Biochemist: The target is a cyanobacterial inorganic pyrophosphatase: MDLSRLSPSPSSGLVNLLVEIPAGSRNKYRFSHSTGLMVLDRVLHSSIRYPFDYGFVPNTLAADGSPLDAMVIMAEPTYAGCLIRARPIGLLELKDNNVDDAKLLCVPDADPGQREIHSIRQIAPAQLEEVAEFFRTCRSFEGRSIEVSGWRDAGSVPALLDQCIQAAN

The starting binder is a nanobody: QVQLVESGGGLVQPGGSLRLSCVASGFTISDYPMNWFRQAPGKEREFVAGVRSYDGRTYYADSVKGRFTVSRDDAKNTVYLQMNSLKPEDTGVYYCKRSDSDSLFSLWGQGTQVTVSS

This is the structural model for those sequences.
Amino acid sequence: MDLSRLSPSPSSGLVNLLVEIPAGSRNKYRFSHSTGLMVLDRVLHSSIRYPFDYGFVPNTLAADGSPLDAMVIMAEPTYAGCLIRARPIGLLELKDNNVDDAKLLCVPDADPGQREIHSIRQIAPAQLEEVAEFFRTCRSFEGRSIEVSGWRDAGSVPALLDQCIQAAN
Amino acid sequence: QVQLVESGGGLVQPGGSLRLSCVASGFTISDYPMNWFRQAPGKEREFVAGVRSYDGRTYYADSVKGRFTVSRDDAKNTVYLQMNSLKPEDTGVYYCKRSDSDSLFSLWGQGTQVTVSS
Repeated sequence: MDLSRLSPSPSSGLVNLLVEIPAGSRNKYRFSHSTGLMVLDRVLHSSIRYPFDYGFVPNTLAADGSPLDAMVIMAEPTYAGCLIRARPIGLLELKDNNVDDAKLLCVPDADPGQREIHSIRQIAPAQLEEVAEFFRTCRSFEGRSIEVSGWRDAGSVPALLDQCIQAAN
Repeated sequence: QVQLVESGGGLVQPGGSLRLSCVASGFTISDYPMNWFRQAPGKEREFVAGVRSYDGRTYYADSVKGRFTVSRDDAKNTVYLQMNSLKPEDTGVYYCKRSDSDSLFSLWGQGTQVTVSS
């Protein structure tokens, strides 16, 4: 598999998301370009359970020097290495060791049950707070400073996505 | 076990040069994006330069383009930052970062001080 040829955005309003951590998993996987396989990168601390499928948008470069992170709301978890065409509905802003970081929140384009969801305003506030609290706490036992600044709605995504796509070119 | 160790910082006059090294242990650097960040006193950390994992493509902040060169030596598991034509505004602590697609699993070195002053 050669991720360098995969478009970050397959069409207007959508992103390609490569899953590395299925929801509820303690296993973090990583795509190894040298072997062409998804490899087990680490086993997560027992208190860490990702609330959504988690991964990245290929061929993007975010402010922290890594690909743009993304989460997707799935009725059932997918699997490591799954490529999902996803619709961003907002983003979570945070800082990690004083470096700006952003994570897209998406819904899968292929799920007719979520066809009408276009905005984080359509997601229960308690669910959004659960995600934000997950990031605040998941590395605190290691003394790592994570500050969650808040949520931005879908209207903030196009500028960020374009910026990350151009930075990777 | 898994760590990054920066070295090569120091005091240098404006217009001078330094070469920073970041030696990685416990993992293969070609499997991850490797980046340099810097932090001036009272400021947030900012991206300086990076090397993408699979094809080795390099990226630079506008403020350092043409003056700094990042490189990766896979045999020595080491990332370098060659800094030329240094300016006082380049002063700060320089950190090596192994980036991860999930930023929560990124790894930082302890940093090396660079001071540019006459």

Where do they meet?

Structural biologist: The nanobody's CDR3 lies in a charged pocket lined by target K28, R42, Y50, Y54, D69 and K103. CDR1 meets target R30 and G65, CDR2 reaches target H33 and A168, and the framework covers target D64 and V99. Numbering is sequential along each chain, not antibody-style. All the structures and binding effects here are computed rather than measured.

Biochemist: Call the best design so far the parent. Is a mutant with D31->S and F105->E likely to gain or lose affinity?

Structural biologist: D31 in CDR1 forms a salt bridge with target R30, and F105 in CDR3 rests against target K28, R42, L44 and Y50. It likely loses affinity. S31 only grazes R30, while E105 pairs with R42 but gives up the ring's other contacts, probably a poor trade.

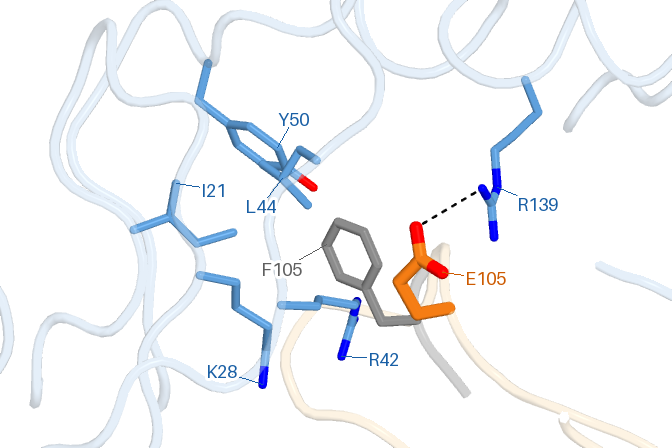
F105->E, with the old side chain gray, the new one orange, and target residues including K28, R42, L44 and Y50 blue. Dashes in these pictures mark polar contacts in a single prediction; only those that persist from model to model count as bonds in the text.

Biochemist: Do Y32->H, S53->R and S103->E weaken or strengthen binding?

Structural biologist: Y32 hydrogen-bonds to target R30 and D41, S53 brushes target H33, and S103's hydrogen bonds include target D101 and K103. Predicted binding weakens greatly, with no reliable complex. Glutamate might be repelled by the pocket's aspartates, but any of the three could be responsible.

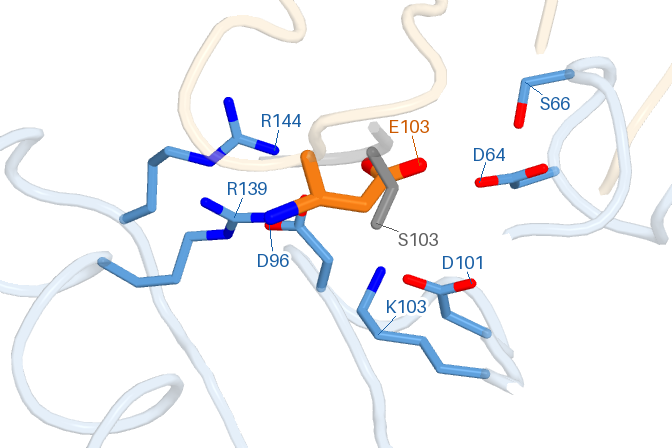
S103->E near target D96, D101 and K103.

Biochemist: Do D100->S and S101->V compromise binding?

Structural biologist: In CDR3, D100 pairs with target K28, and S101 hydrogen-bonds to target E20 and touches F56. Yes, predicted binding suffers. V101 fits against target E20, Y54, G55 and F56, but S100 hardly reaches K28. That lost salt bridge may be the cost.

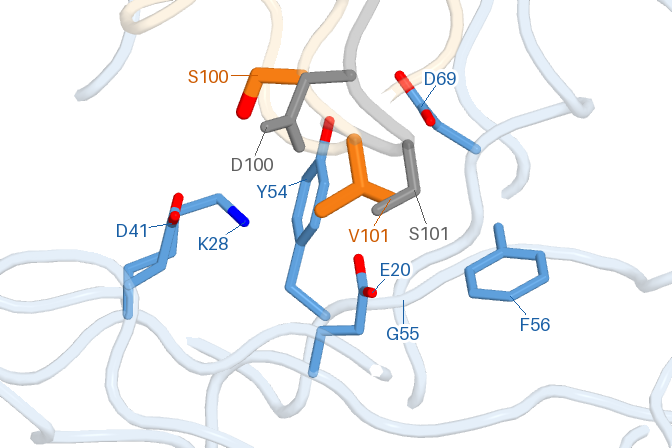
S101->V and D100->S beside target E20, K28 and Y54.

Biochemist: Is the D31->F, Y32->F mutant predicted to bind more strongly?

Structural biologist: Both original residues engage target R30, and Y32 also bonds to target D41. No, it appears comparable, so the parent stays. F31 skims target R30 and S34, while F32 still leans on R30. The polar links here seem dispensable, at least with a ring at 32.

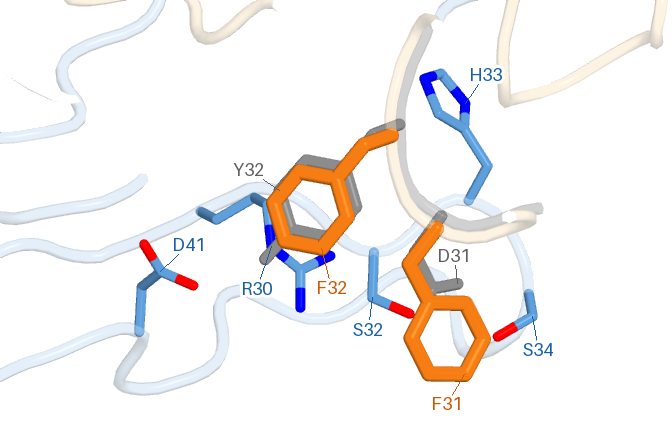
D31->F and Y32->F near target R30, S34 and D41.

Biochemist: Does S101->I alone outperform the parent?

Structural biologist: This is the serine bonded to target E20. Yes, the mutant is predicted to outperform, and becomes the parent. I101 packs against target E20, Y54 and G55, and filling that space apparently outweighs the hydrogen bond. Valine is similar, which casts further suspicion on D100->S in the earlier pair.

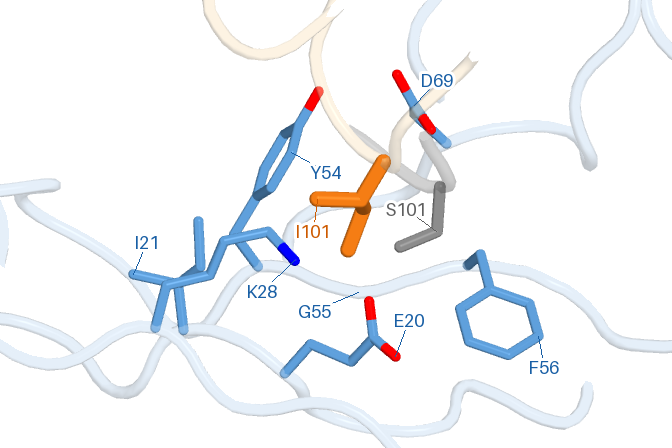
S101->I among target E20, Y54 and G55.

Biochemist: Is S103->P likely to gain or lose affinity?

Structural biologist: S103 now hydrogen-bonds to target D96 and R139 and, through its backbone, R144. Likely neither; affinity probably holds, and the parent is unchanged. P103 keeps the backbone bond and nestles against target D96, F135 and I146, perhaps offsetting the lost polar contacts.

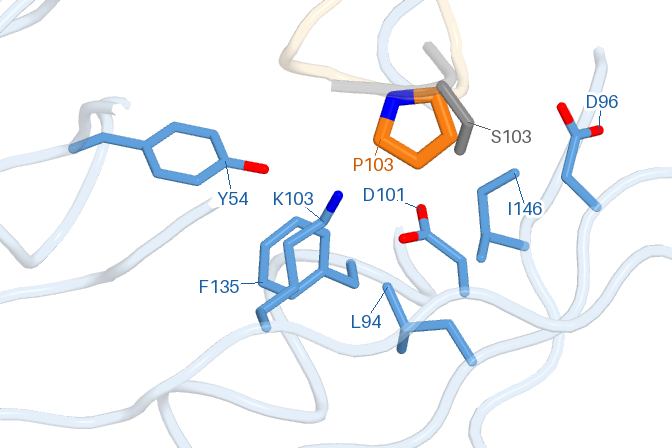
S103->P beside target D96, F135 and I146.

Biochemist: Do Y32->R and D102->T weaken or strengthen binding?

Structural biologist: Y32 bonds to target D41. D102, in CDR3, bonds to target Y50 and forms salt bridges with target K103 and R139. Predicted binding weakens sharply, and no credible pose emerges. Removing an acid from between basic residues could hurt, as could placing arginine near target R30.

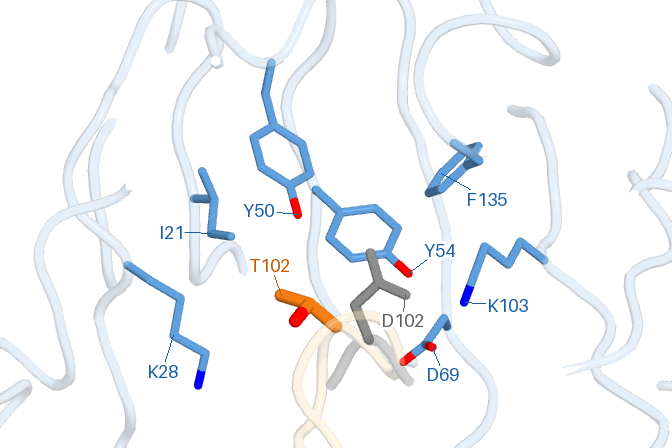
D102->T near target Y50, Y54 and K103.

Biochemist: Do D31->S, R57->K and S106->N compromise binding?

Structural biologist: D31 pairs with target R30, R57 in CDR2 bonds to the backbone of target A168 and N169, and S106 in CDR3 grazes target R144. Yes, severely, the prediction says. S31 largely releases R30, K57 holds only A168, and N106 gains a backbone bond to R144. These modest changes don't explain so large a drop.

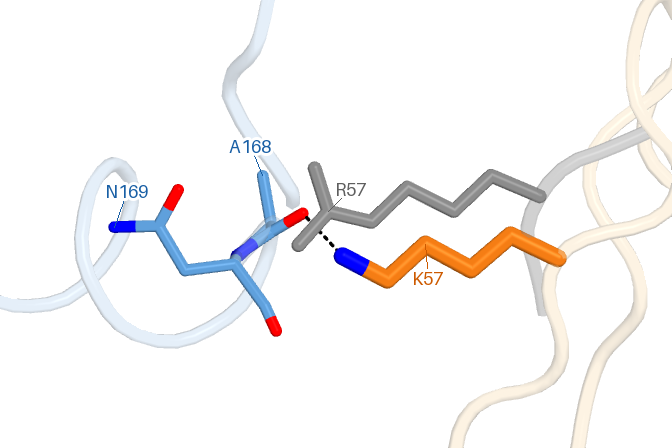
R57->K beside target A168 and N169.

Biochemist: Is S99->P predicted to bind more strongly?

Structural biologist: S99, in CDR3, sits lightly against target D64, G65 and S66. No, it appears to bind more weakly. P99 packs on S66, but binder D31 loses target R30 and binder S103 loses its bond to target R139. Proline's rigidity may shift the loops.

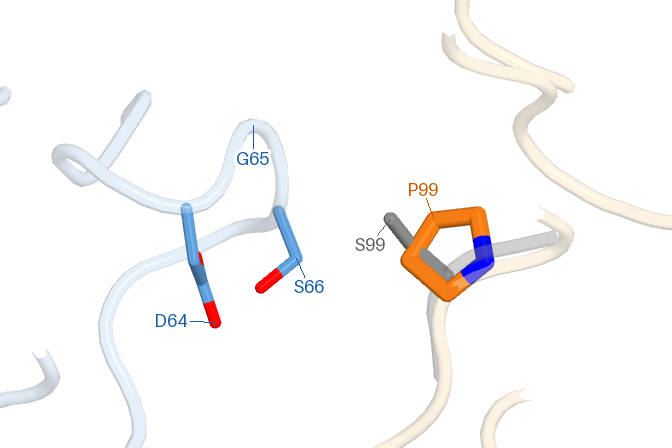
S99->P beside target D64, G65 and S66.

Biochemist: Does a mutant with D31->Y, N35->R and F105->N outperform the parent?

Structural biologist: D31 pairs with target R30, N35 in CDR1 bonds to target G65's backbone, and F105 covers target I21, K28, R42, L44 and Y50. No, it is predicted to underperform badly, without a dependable pose. Losing F105's ring or crowding G65 with arginine are both plausible causes.

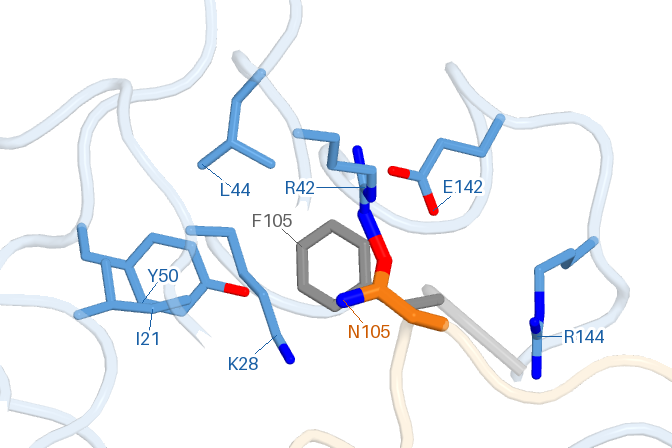
F105->N among target I21, K28, R42, L44 and Y50.

Biochemist: Are Y54->P, D102->N and F105->W likely to gain or lose affinity?

Structural biologist: Binder Y54, in CDR2, contacts target L3, S4, H33 and N59. D102 pairs with target K103 and R139, and F105 fills its patch by target L44. The mutant likely loses much affinity. W105 keeps most of that patch and bonds to target Y50, but P54 retains only H33, and N102 cannot form salt bridges. Those losses probably dominate.

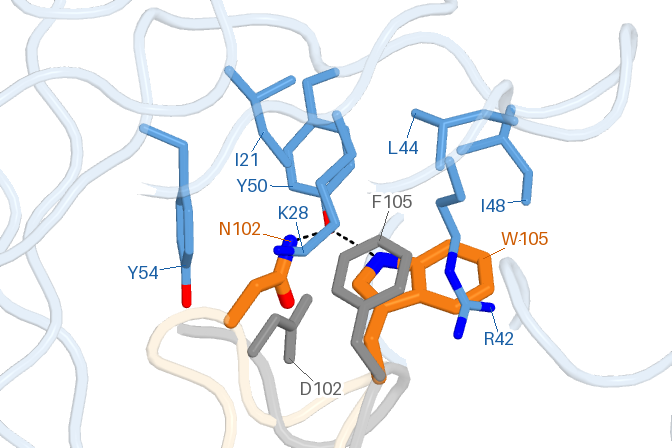
F105->W and D102->N near target R42, L44, Y50 and Y54.

Biochemist: Do Y32->K and L104->K weaken or strengthen binding?

Structural biologist: Y32 bonds to target D41, and L104 in CDR3 lies against target C138 and E142. Predicted binding weakens drastically, leaving no trustworthy complex. Both lysines would sit near target arginines, R30 for one and R139 and R144 for the other, so repulsion is possible.

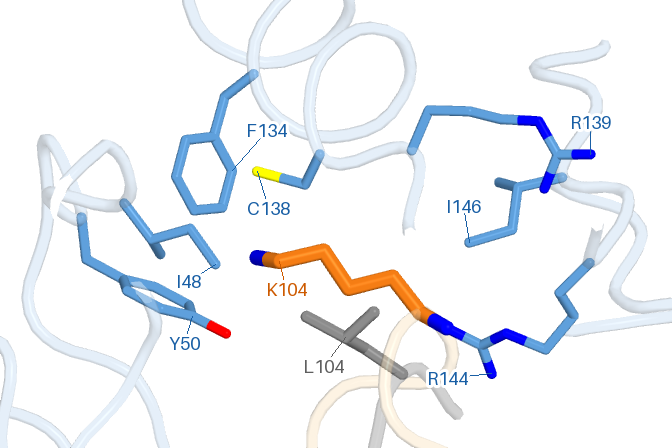
L104->K near target C138, R139 and R144.

Biochemist: Do N35->S and R57->K compromise binding?

Structural biologist: N35 holds the backbone of target G65, and R57 that of target A168 and N169. No, this is a predicted improvement, and the new parent. S35 makes no lasting contact, K57 bonds only to A168, and binder S99 settles against target S66. The contacts don't readily explain the gain, though evidently R57->K isn't always harmful.

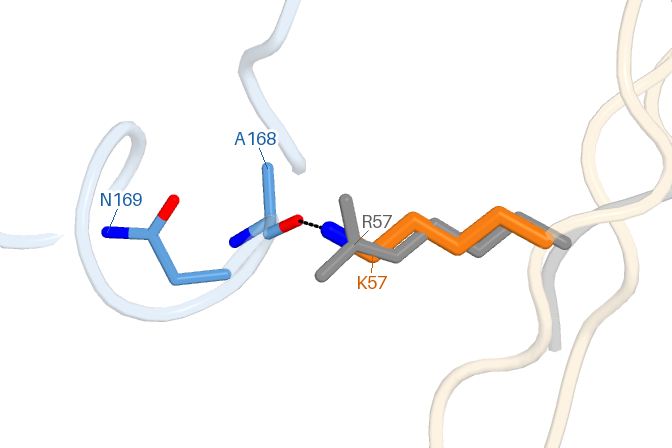
R57->K next to target A168 and N169.

Biochemist: Is the D31->N, Y59->N mutant predicted to bind more strongly?

Structural biologist: D31 has a salt bridge and a backbone bond to target R30, and Y59 in CDR2 lies on target L61 and A168. No, it appears weaker. N31 merely touches R30, and N59 keeps only L61. Since D31's charge seemed dispensable earlier, a small polar residue against that leucine may be the problem.

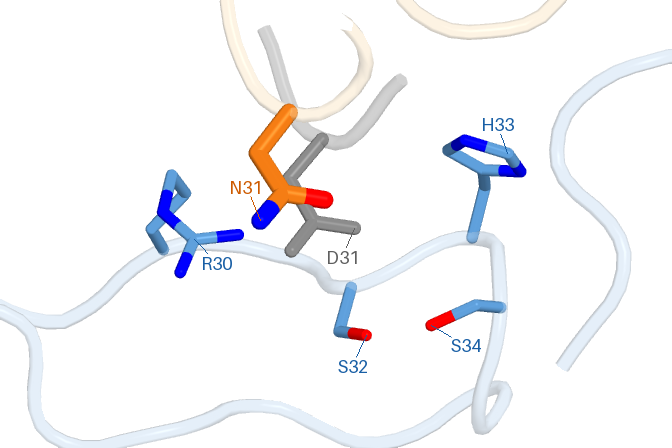
D31->N near target R30, H33 and S34.

Biochemist: Does a mutant with Y59->L, S103->P and S106->N outperform the parent?

Structural biologist: Y59 covers target L61 and A168, S103 bonds to target D96, R139 and R144, and S106 has no stable partner. Yes, it is predicted to outperform, and all three carry forward. L59 stays on L61, P103 packs against target K103, F135 and I146, and N106 bonds to D96. Asparagine may take over the bond proline gives up, but no single mutation can be credited.

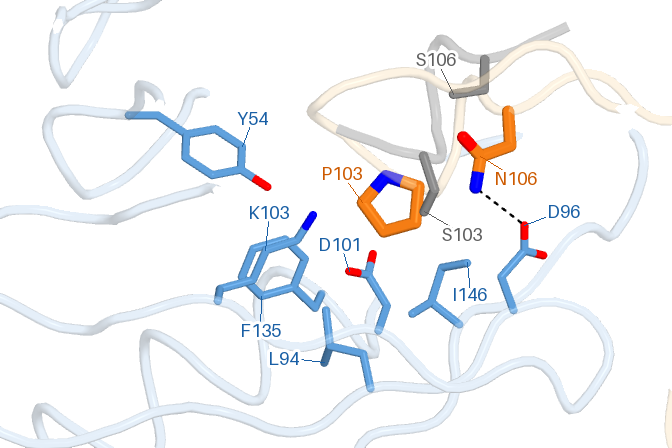
S103->P and S106->N near target D96, K103, F135 and I146.

Biochemist: Are Y54->F, D102->A and L104->R likely to gain or lose affinity?

Structural biologist: Binder Y54 touches target H33, D102 engages target Y50 and R139, and L104 lies along target R139 and R144. A large loss is likely, with no convincing pose. Removing an acid and adding a base beside those arginines probably matters more than dropping a hydroxyl.

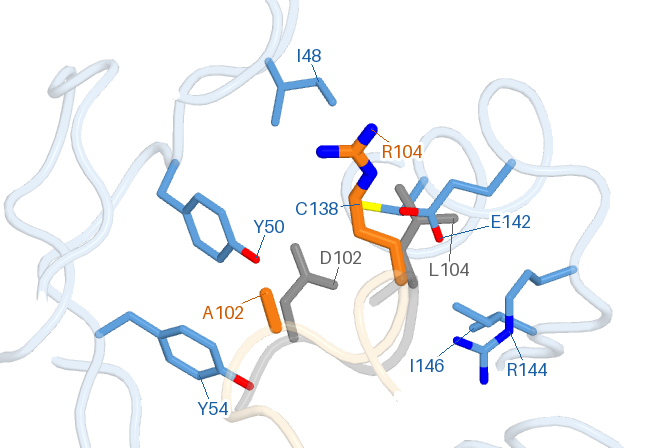
L104->R and D102->A near target Y50, C138 and R144.

Biochemist: Do K57->N, I101->E and F105->P weaken or strengthen binding?

Structural biologist: K57 rests on target L61 and A168, I101 on target Y54, G55 and D69, and F105 on target K28, R42 and L44. Predicted binding weakens greatly, and the pose is uncertain. Glutamate would face target E20 and D69, and proline might distort CDR3, though these effects can't be separated.

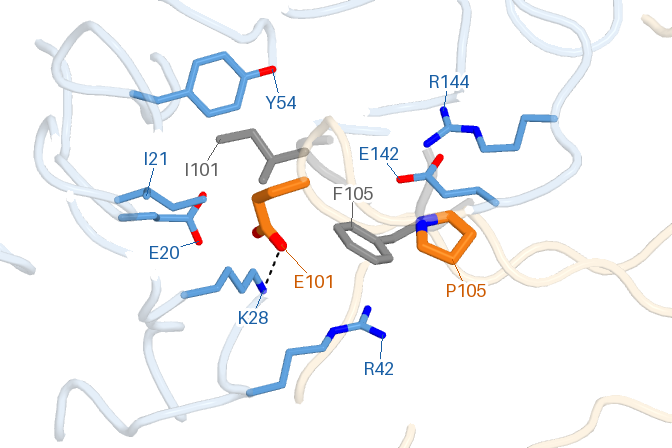
I101->E and F105->P near target E20, K28, R42 and Y54.

Biochemist: Do K57->R, L104->G and F105->E compromise binding?

Structural biologist: K57 touches target L61 and A168, L104 lines target R139 and R144, and F105 covers target K28, R42 and L44. Yes, heavily, by the prediction. R57 regains target N169, and E105 pairs with R42 and R139 but nears target E142. G104 scarcely touches anything. New salt bridges apparently cannot replace the lost hydrophobic packing.

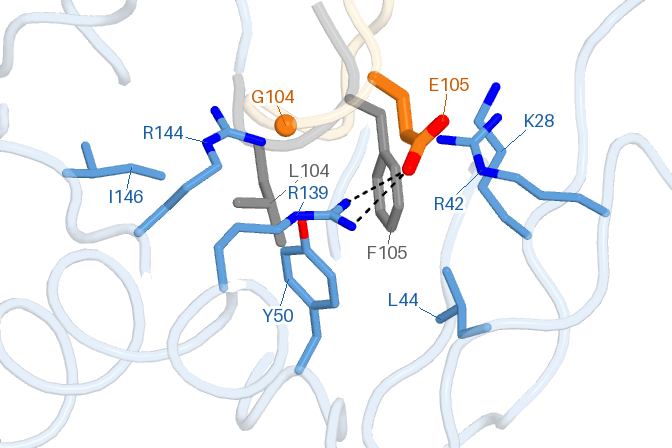
F105->E and L104->G among target R42, L44, R139 and R144.

Biochemist: Which design comes out best overall?

Structural biologist: The parent carrying N35->S, R57->K, Y59->L, S101->I, S103->P and S106->N. It has a confidently modelled interface and is predicted to bind far better than the start: QVQLVESGGGLVQPGGSLRLSCVASGFTISDYPMSWFRQAPGKEREFVAGVRSYDGKTLYADSVKGRFTVSRDDAKNTVYLQMNSLKPEDTGVYYCKRSDIDPLFNLWGQGTQVTVSS

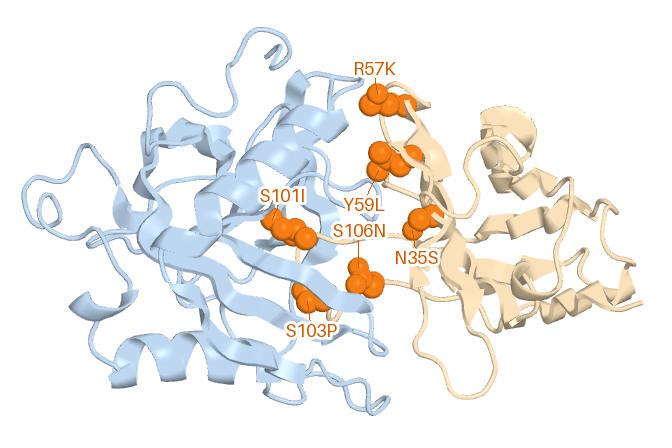
The final complex, with the target pale blue, the binder pale orange, and side chains that differ from the start as orange spheres.

Biochemist: So what does this target want from a binder?

Structural biologist: The predictions favor a CDR3 that combines acids with hydrophobic packing. The clearest evidence is for isoleucine at 101, against target Y54 and G55. They also favor aspartates at 100 and 102, facing target K28 and R139, leucine at 104 along the target's arginines, and phenylalanine at 105 over target R42 and L44. Proline suits 103, with asparagine at 106 reaching target D96.

Outside CDR3, they favor an aromatic ring at 32 against target R30 and accept serine at 35, lysine at 57 and leucine at 59 beside target L61. Framework F37, R45 and W108, never varied, cover target V99.

They disfavor proline at 99, positive charge at 32 or 104, glutamate at 101 or 103, removing the acids at 100 and 102, and trading F105 for a polar residue. Apart from proline at 99, those warnings come from combined mutations, so each is an inference.